# Nanobody variants against a Eurotiomycetes CMP/dCMP-type deaminase domain-containing protein

The target was a CMP/dCMP-type deaminase domain-containing protein from Eurotiomycetes.

Target sequence: MTTELSTHLHYLSQCLALAACSPPKPTNFRVGAILLLRRYPTASDPDPDQQTTLDDRVLSTGYTLELRGNTHAEQCCLSKYASHHGVLEEDVGIPLQQERGDDPHAKIVMYVTMEPCGERLSGNKACATRIVETRRNGRGGIDRVYFGVKEPGTFVGESQGCKMLDAARVGWELVEGMEDEILKIAKAGHGLGEGGTNVDDISAEERQRQEEMPRNPKKRMMEI

Starting nanobody, numbered sequentially along the chain: QVQLVESGGGVVQPGRSLRLSCAASGFTGSWGFMGWYRQAPGKQRELVAYIIVAFDIIRYADSVKGRFTISRDNSKNTMYLQMNSLKPEDTAVYYCARTAPGITLTEYWGQGTQVTVSS

Modelled complex:
Amino acid sequence: MTTELSTHLHYLSQCLALAACSPPKPTNFRVGAILLLRRYPTASDPDPDQQTTLDDRVLSTGYTLELRGNTHAEQCCLSKYASHHGVLEEDVGIPLQQERGDDPHAKIVMYVTMEPCGERLSGNKACATRIVETRRNGRGGIDRVYFGVKEPGTFVGESQGCKMLDAARVGWELVEGMEDEILKIAKAGHGLGEGGTNVDDISAEERQRQEEMPRNPKKRMMEI
Amino acid sequence: QVQLVESGGGVVQPGRSLRLSCAASGFTGSWGFMGWYRQAPGKQRELVAYIIVAFDIIRYADSVKGRFTISRDNSKNTMYLQMNSLKPEDTAVYYCARTAPGITLTEYWGQGTQVTVSS
């Protein structure tokens, strides 16, 4: 198959391993996400016979419910990156542009197991909005999103999330070939109860779990 | 300090079998992902098979389904690829890879082992 497909399957399989870290809950899809810097070789490199591999560097990772609250994988990924760089999430475009430097072939890419949501019933910020906001005012941000499963019940490109990405000129692509594995992990908690999927609030059970987490884990976890 | 070492490659006739091994050393954490990749001359490296360790989820590339089997032996910290019914198009350097979860993902790769299927 194509060269790009092999690379996408590599990163989506890593995202699936991240998704498997999410606690299985009846109210959530278990999703994984990776934010990376991708540098492409240029034709102007001095030695065209020298094999130049893609220079991919993982900038952040995330999975559903990794952080307190009803947190999606993309949100966790961006919040962790922001925290590492000492900026608000809405300003991650600044350090992301610094990652690129002046290299026109450097791209900021997100891989995520499921299509980013375009709307949340609670009014909480949707993941597609978070992705688009990384690019505000030309500061840089995410250039392209790859995902392995579309939002259930919609055609690719017909979802609100993909329309928001298009309007902001964020490229996206559905990567085929991993749908069954992704859905198996994503829905693993749905057999625990009759709760719906994509609930905009965490369950009372999950809130209890988060309240029982050590209160000062961020000091140790942030330093690790 | 972490090393992955592949073994078991060789030259075989079409229709025969090989078993690849990937032994890991120097690692004290847990693996999130274990996989086999291959790279044929002039082609990009491609994913052949993998295990998501937490749930033993196994996936194969369509080109090898039904012929190849990935497995592991945790007591030996070793991953295997059983390759049956080999075809000339399976000729490639085979690499094992493992990743460990953390703040970012750390990827470890072996040096590769050559598999040649020729009539």

Every structure and binding effect described here was computed, not measured.

1. The first trial made Ile57Trp in the nanobody's CDR2, where isoleucine lay against the target's Glu181 and Ile185. The predicted effect was negative, so the starting design remained the parent, the best design so far. The variant could not be placed reliably, and the indole may have been too bulky to sit against this target helix.

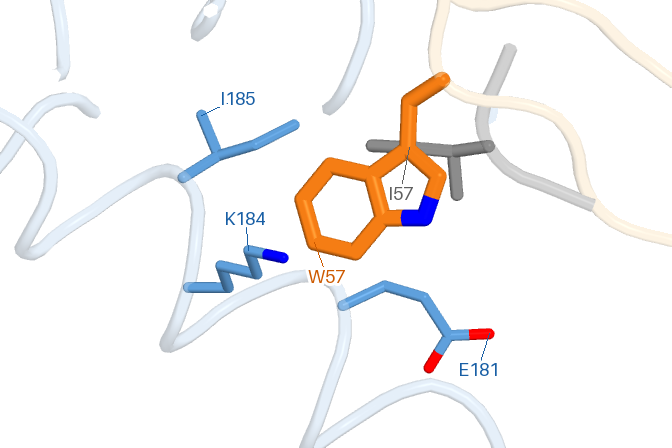
Ile57Trp near target Glu181, Lys184 and Ile185, with the old side chain in gray, the new one in orange and target residues in blue. Dashes in these pictures mark polar contacts in a single prediction; the description keeps to bonds found in a majority of the models.

2. Thr104Ile changed a CDR3 residue that only grazed the target's Thr61. Predicted binding was reduced, and the mutation was dropped. No dependable complex emerged, and so faint an original contact did not explain the loss.

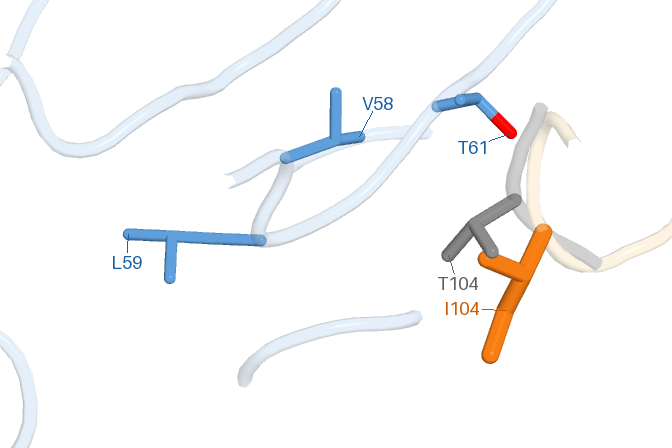
Thr104Ile beside target Val58, Leu59 and Thr61.

3. Phe33Met replaced a CDR1 ring that rested on the target's Ser13 and Gln14. The change was predicted to be severely damaging, and the parent stood. The binding geometry was uncertain, but a flexible methionine probably could not cover this helix surface as a flat, rigid ring did.

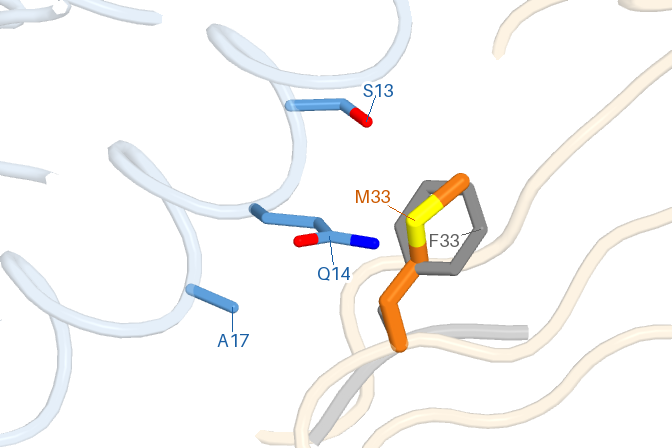
Phe33Met with target Ser13, Gln14 and Ala17.

4. Phe33Thr/Phe55Val replaced the same ring along with one in CDR2 that touched the target's Ala20, Arg30 and Ile185. The pair was expected to hurt binding and was not kept. There was no trustworthy structure, and this trial alone could not assign the loss to either mutation.

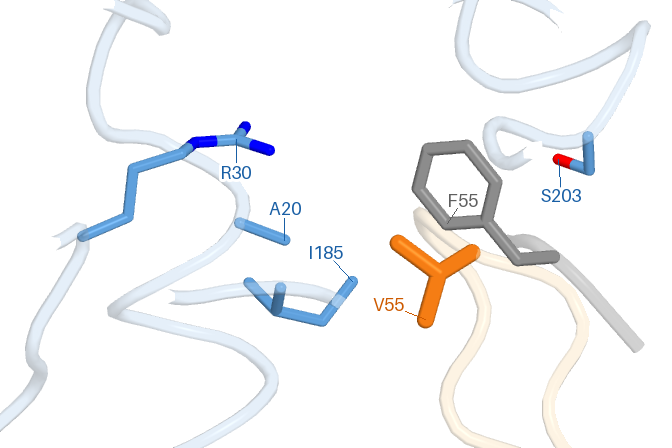
Phe55Val with target Ala20, Arg30, Ile185 and Ser203.

5. Phe55Val was next made alone, removing the ring that met the target's Ala20, Arg30 and Ile185. The modelled interaction got stronger, and the variant became the parent. Val55 kept only the contact with Ala20. Elsewhere, the backbone of binder Gly102 gained a hydrogen bond to target Thr61, while binder Ile57 lost contact with target Glu181. The smaller side chain may have let the nanobody settle more comfortably. The result also pointed to Phe33Thr as the harmful part of trial 4.

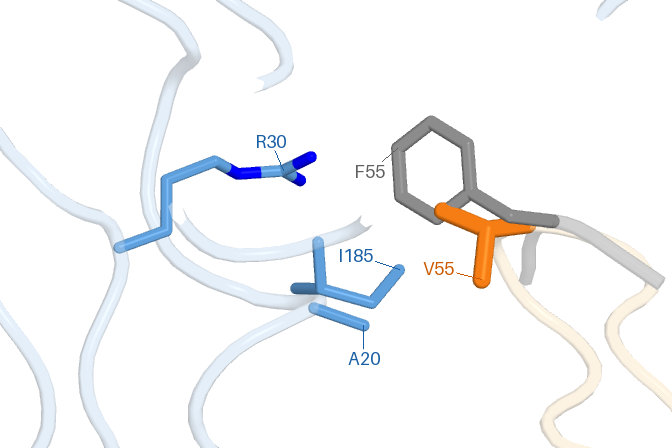
Phe55Val with target Ala20, Arg30 and Ile185.

6. Gly32Pro altered a CDR1 residue in marginal contact with the target's Ala17. Predicted binding was essentially unchanged, and the parent kept its glycine. Pro32 reached target Cys21, and binder Phe33 gained contact with Ala17. There seemed to be room for proline, although the added packing brought no evident benefit.

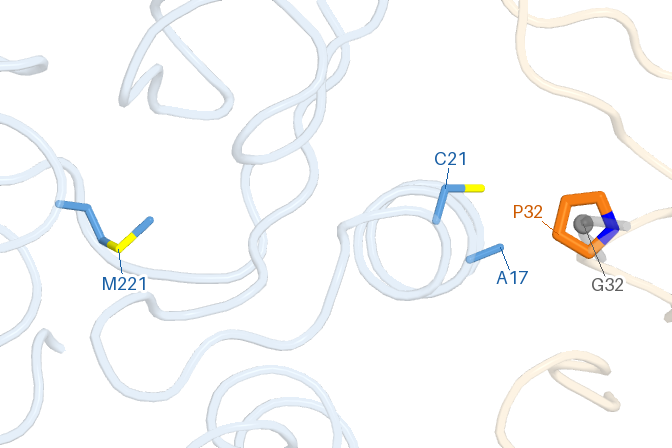
Gly32Pro with target Ala17, Cys21 and Met221.

7. Val53Glu/Glu107Ile changed a CDR2 valine that had no persistent target contact and a CDR3 glutamate that, in this parent, only brushed the target's His10. The predicted effect was positive, and both mutations were carried forward. The nanobody shifted on the target, with Ile107 lying against target Gln14 and Glu53 still making no lasting contact. Binder Ile57 regained target Glu181, while binder Thr104 lost its packing against target Val58. Nonpolar packing at position 107 was a plausible cause, but neither mutation was tested alone.

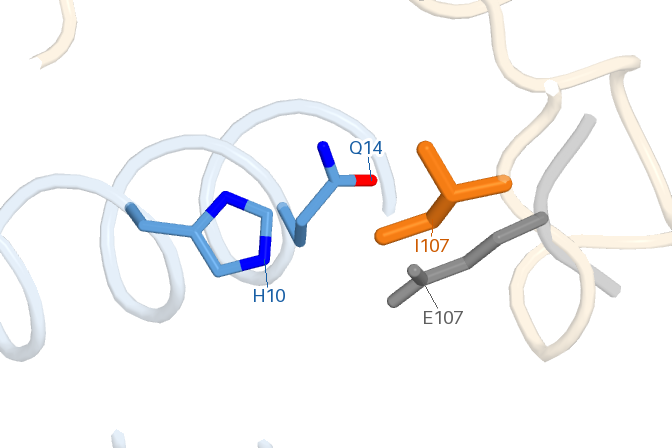
Glu107Ile with target His10 and Gln14.

8. Thr99His replaced a CDR3 threonine that was hydrogen-bonded to the target's Gln14. The modelled interaction got much weaker, and threonine stayed. His99 still bonded to Gln14, and binder Gln44 gained a hydrogen bond to target Thr7, but binder Phe33 no longer rested on Gln14. The larger imidazole may have disturbed that neighbouring packing, so that keeping the hydrogen bond was not enough.

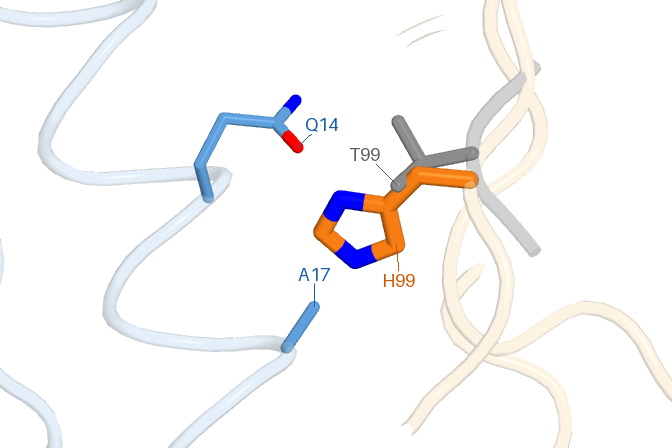
Thr99His with target Gln14 and Ala17.

9. Phe33Gln/Val55Trp exchanged the ring lying on the target's Gln14 and the valine that now touched its Ala20 and Ile185. Predicted binding was sharply reduced, and the parent was retained. Gln33 formed a hydrogen bond to target Ser13. Trp55 spread over target Ala20, Arg30, Ile185 and Ala188, and its backbone bonded to target Lys184. These contacts did not explain the decline. Losing the ring at position 33 and restoring bulk at 55 were both plausible causes, given the earlier trials.

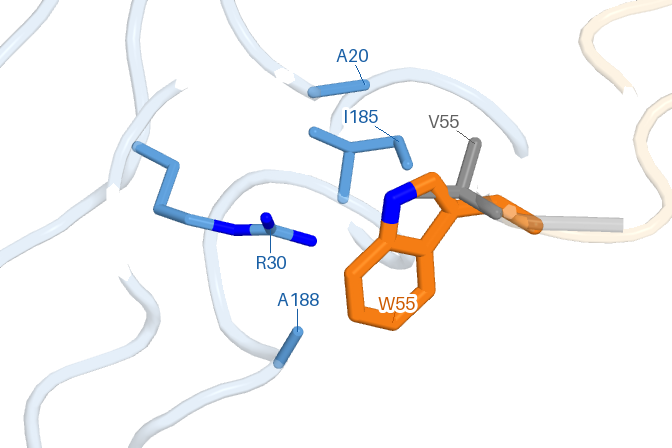
Val55Trp with target Ala20, Arg30, Ile185 and Ala188.

10. Thr99Glu put a carboxylate in place of the threonine bonded to the target's Gln14. It was predicted to be highly damaging and was discarded. No reliable arrangement was found for the complex. Together with the histidine result, this suggested that the site suited a short, neutral side chain.

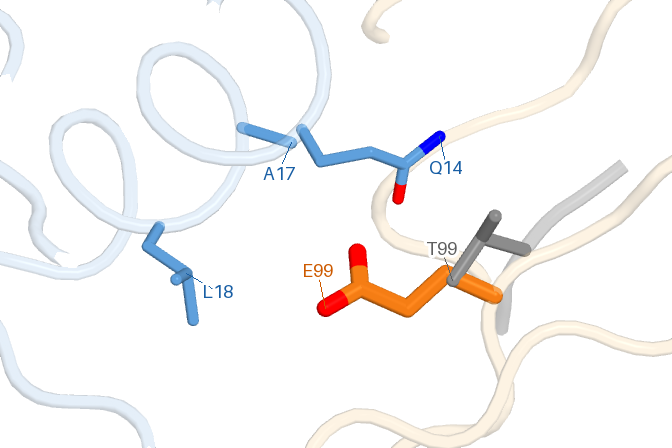
Thr99Glu with target Gln14, Ala17 and Leu18.

11. Leu105Pro changed a CDR3 leucine that sat against Val58 in a strand of the target. The predicted effect was strongly negative, so leucine was kept. The variant's placement was unresolved. Proline shortens the hydrophobic reach and restricts the backbone, and either could have upset the loop's fit.

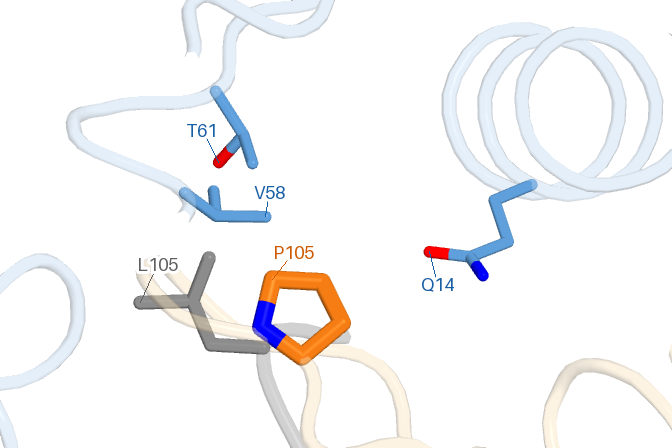
Leu105Pro with target Gln14, Val58 and Thr61.

12. Phe33Leu/Asp56Gly replaced the ring on the target's Gln14 and a CDR2 aspartate that just reached its Lys184. The combination was expected to hurt binding badly and was set aside. It gave no credible bound structure. Leucine may have been a poor substitute for an aromatic face, though glycine could also have loosened CDR2.

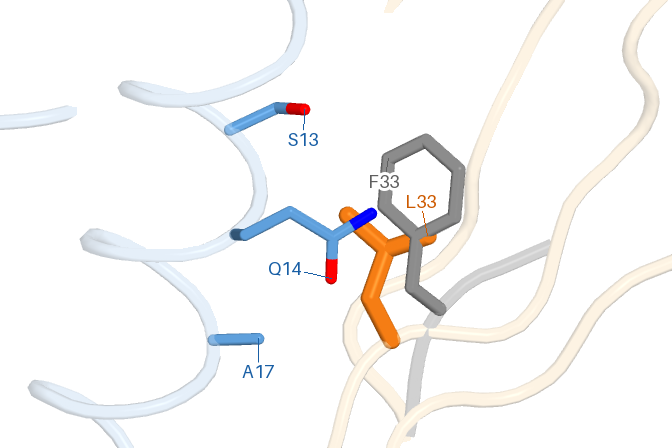
Phe33Leu with target Ser13, Gln14 and Ala17.

13. Phe33Asn placed a small amide where the ring met the target's Gln14. Predicted binding fell steeply, and the parent stood. Although the new contacts could not be established, the result agreed with trial 3 in suggesting a need for the ring's broad packing surface.

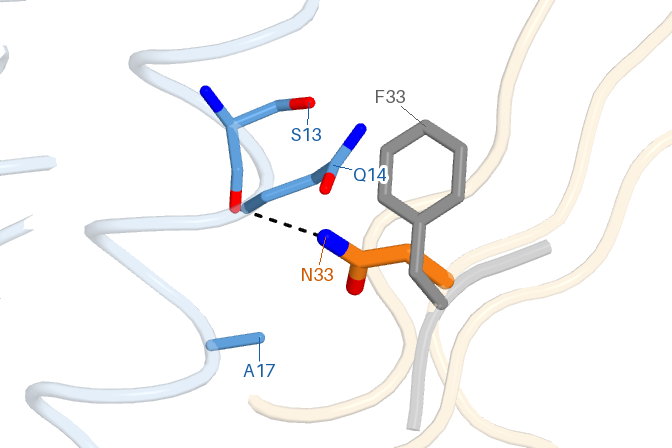
Phe33Asn with target Ser13, Gln14 and Ala17.

14. Ile52Val trimmed one carbon from a CDR2 side chain nestled against the target's Leu16 and Ala17. The modelled interaction became far weaker, and isoleucine was retained. With no firm structure to inspect, the likeliest inference was that valine fell short of this hydrophobic patch.

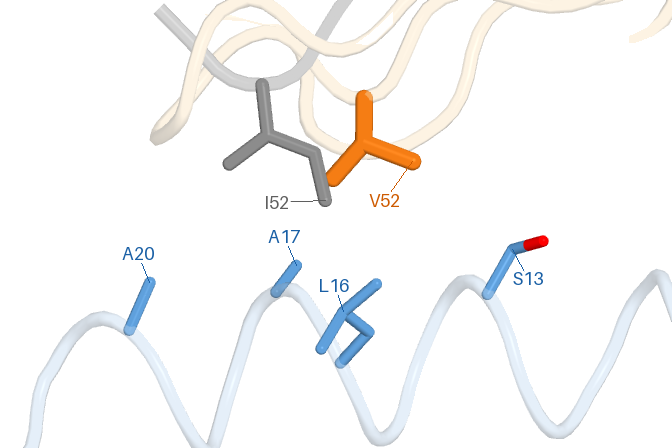
Ile52Val with target Ser13, Leu16, Ala17 and Ala20.

15. Gly102Ser added a side chain at a CDR3 position that had no stable target contact in the parent. The mutation was predicted to be advantageous, and the variant became the new parent. The Ser102 backbone formed a hydrogen bond to target Thr61, as glycine's had in trial 5. Binder Tyr50 gained a hydrogen bond to target Ser13, while binder Arg59 lost its packing against target Met178. Because its own bond came from the backbone, serine may have acted by steadying the loop.

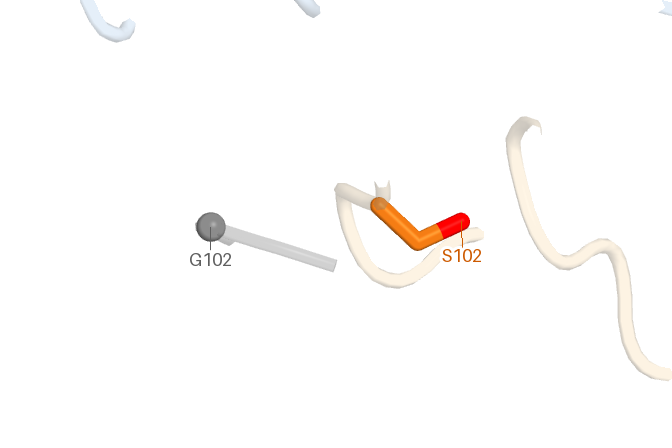
Gly102Ser with the previous binder laid onto the new pose and no target residue near enough to draw.

16. Phe33Thr/Ile52Met changed both the ring on the target's Gln14 and the isoleucine against its Leu16 and Ala17. A large negative effect was predicted, and neither mutation was kept. The complex could not be modelled with confidence. Phe33Thr had already looked harmful, and methionine may have fitted the patch less snugly than isoleucine, but their shares could not be separated.

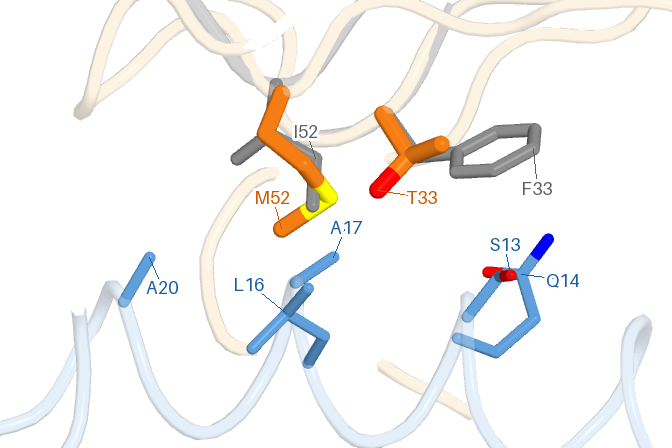
Phe33Thr/Ile52Met laid onto the parent's pose, with target Ser13, Gln14, Leu16, Ala17 and Ala20.

17. Thr104Val swapped a hydroxyl for a methyl on a residue that lightly touched the target's Val58 and Leu59. Predicted binding was reduced, and threonine stayed. Val104 made no consistent target contact. Binder Ile107 gained packing against target Gln14, a contact that had lapsed in the parent, but binder Thr99 lost its own packing there, and binder Tyr50 lost its hydrogen bond to target Ser13. Since isoleucine had also fared worse here, the hydroxyl may have supported the loop's shape or its exposure to water.

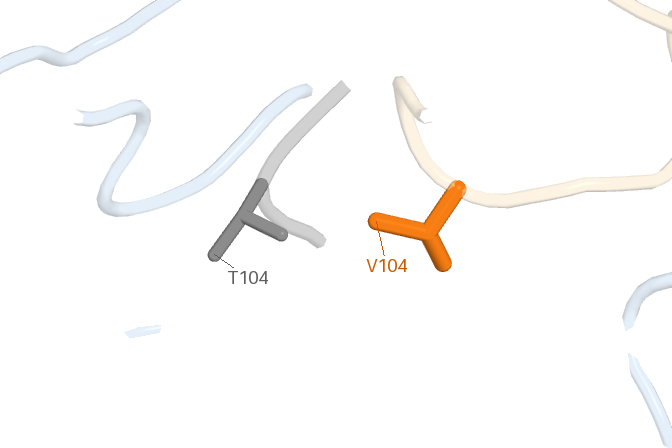
Thr104Val with the previous binder laid onto the new pose and no target residue within drawing range.

The best design overall came from trial 15 and carried Val53Glu/Phe55Val/Gly102Ser/Glu107Ile. Its predicted binding was greatly improved over the start, and its interface was modelled with confidence.

Final sequence: QVQLVESGGGVVQPGRSLRLSCAASGFTGSWGFMGWYRQAPGKQRELVAYIIEAVDIIRYADSVKGRFTISRDNSKNTMYLQMNSLKPEDTAVYYCARTAPSITLTIYWGQGTQVTVSS

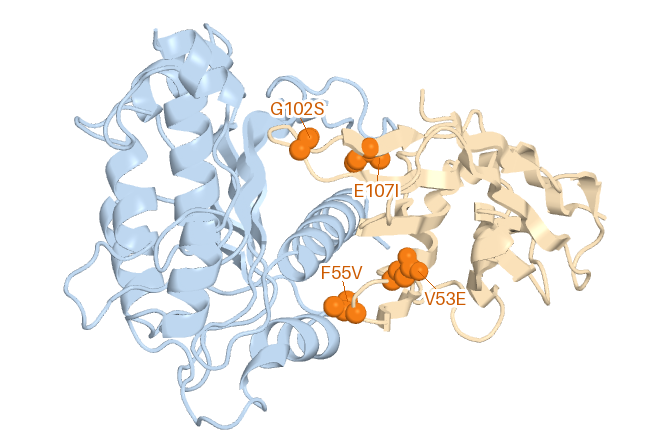
The whole final complex, with the target in pale blue, the binder in pale orange and the side chains that differ from the start as orange spheres.

The predictions favored a binder that fitted closely along the target helix running through His10 to Ala20. On the binder, this meant an aromatic Phe33 and a small, hydrogen-bonding Thr99 against target Gln14, and the full hydrophobic length of Ile52 against target Leu16 and Ala17. Binder Tyr37 and Tyr50 added hydrogen bonds to target His10 and Ser13, and binder Gln44 bonded to target Thr7 and the Thr52 backbone, though these positions were never varied.

On one flank, the models preferred moderately sized aliphatic residues in CDR2, with Val55 against target Ala20 and Ile185, and Ile57 against target Glu181 and Ile185. Binder Arg59, also unvaried, formed a salt bridge with Glu181. On the other flank, they favored a CDR3 that bonded to target Thr61 through the backbones of Ser102 and Ile103, kept a polar Thr104, and set the hydrophobic Leu105 among target Gln14, Ile34, Val58 and Thr61. Binder Glu53 and Ile107 were favored as a pair, although neither made a steady contact in the final model.

The predictions argued against replacing the binder's Phe33, shortening Ile52, putting large aromatic residues at 55 or 57, enlarging Thr99, making position 104 nonpolar or placing proline at 105. Additional contacts alone did not ensure stronger predicted binding.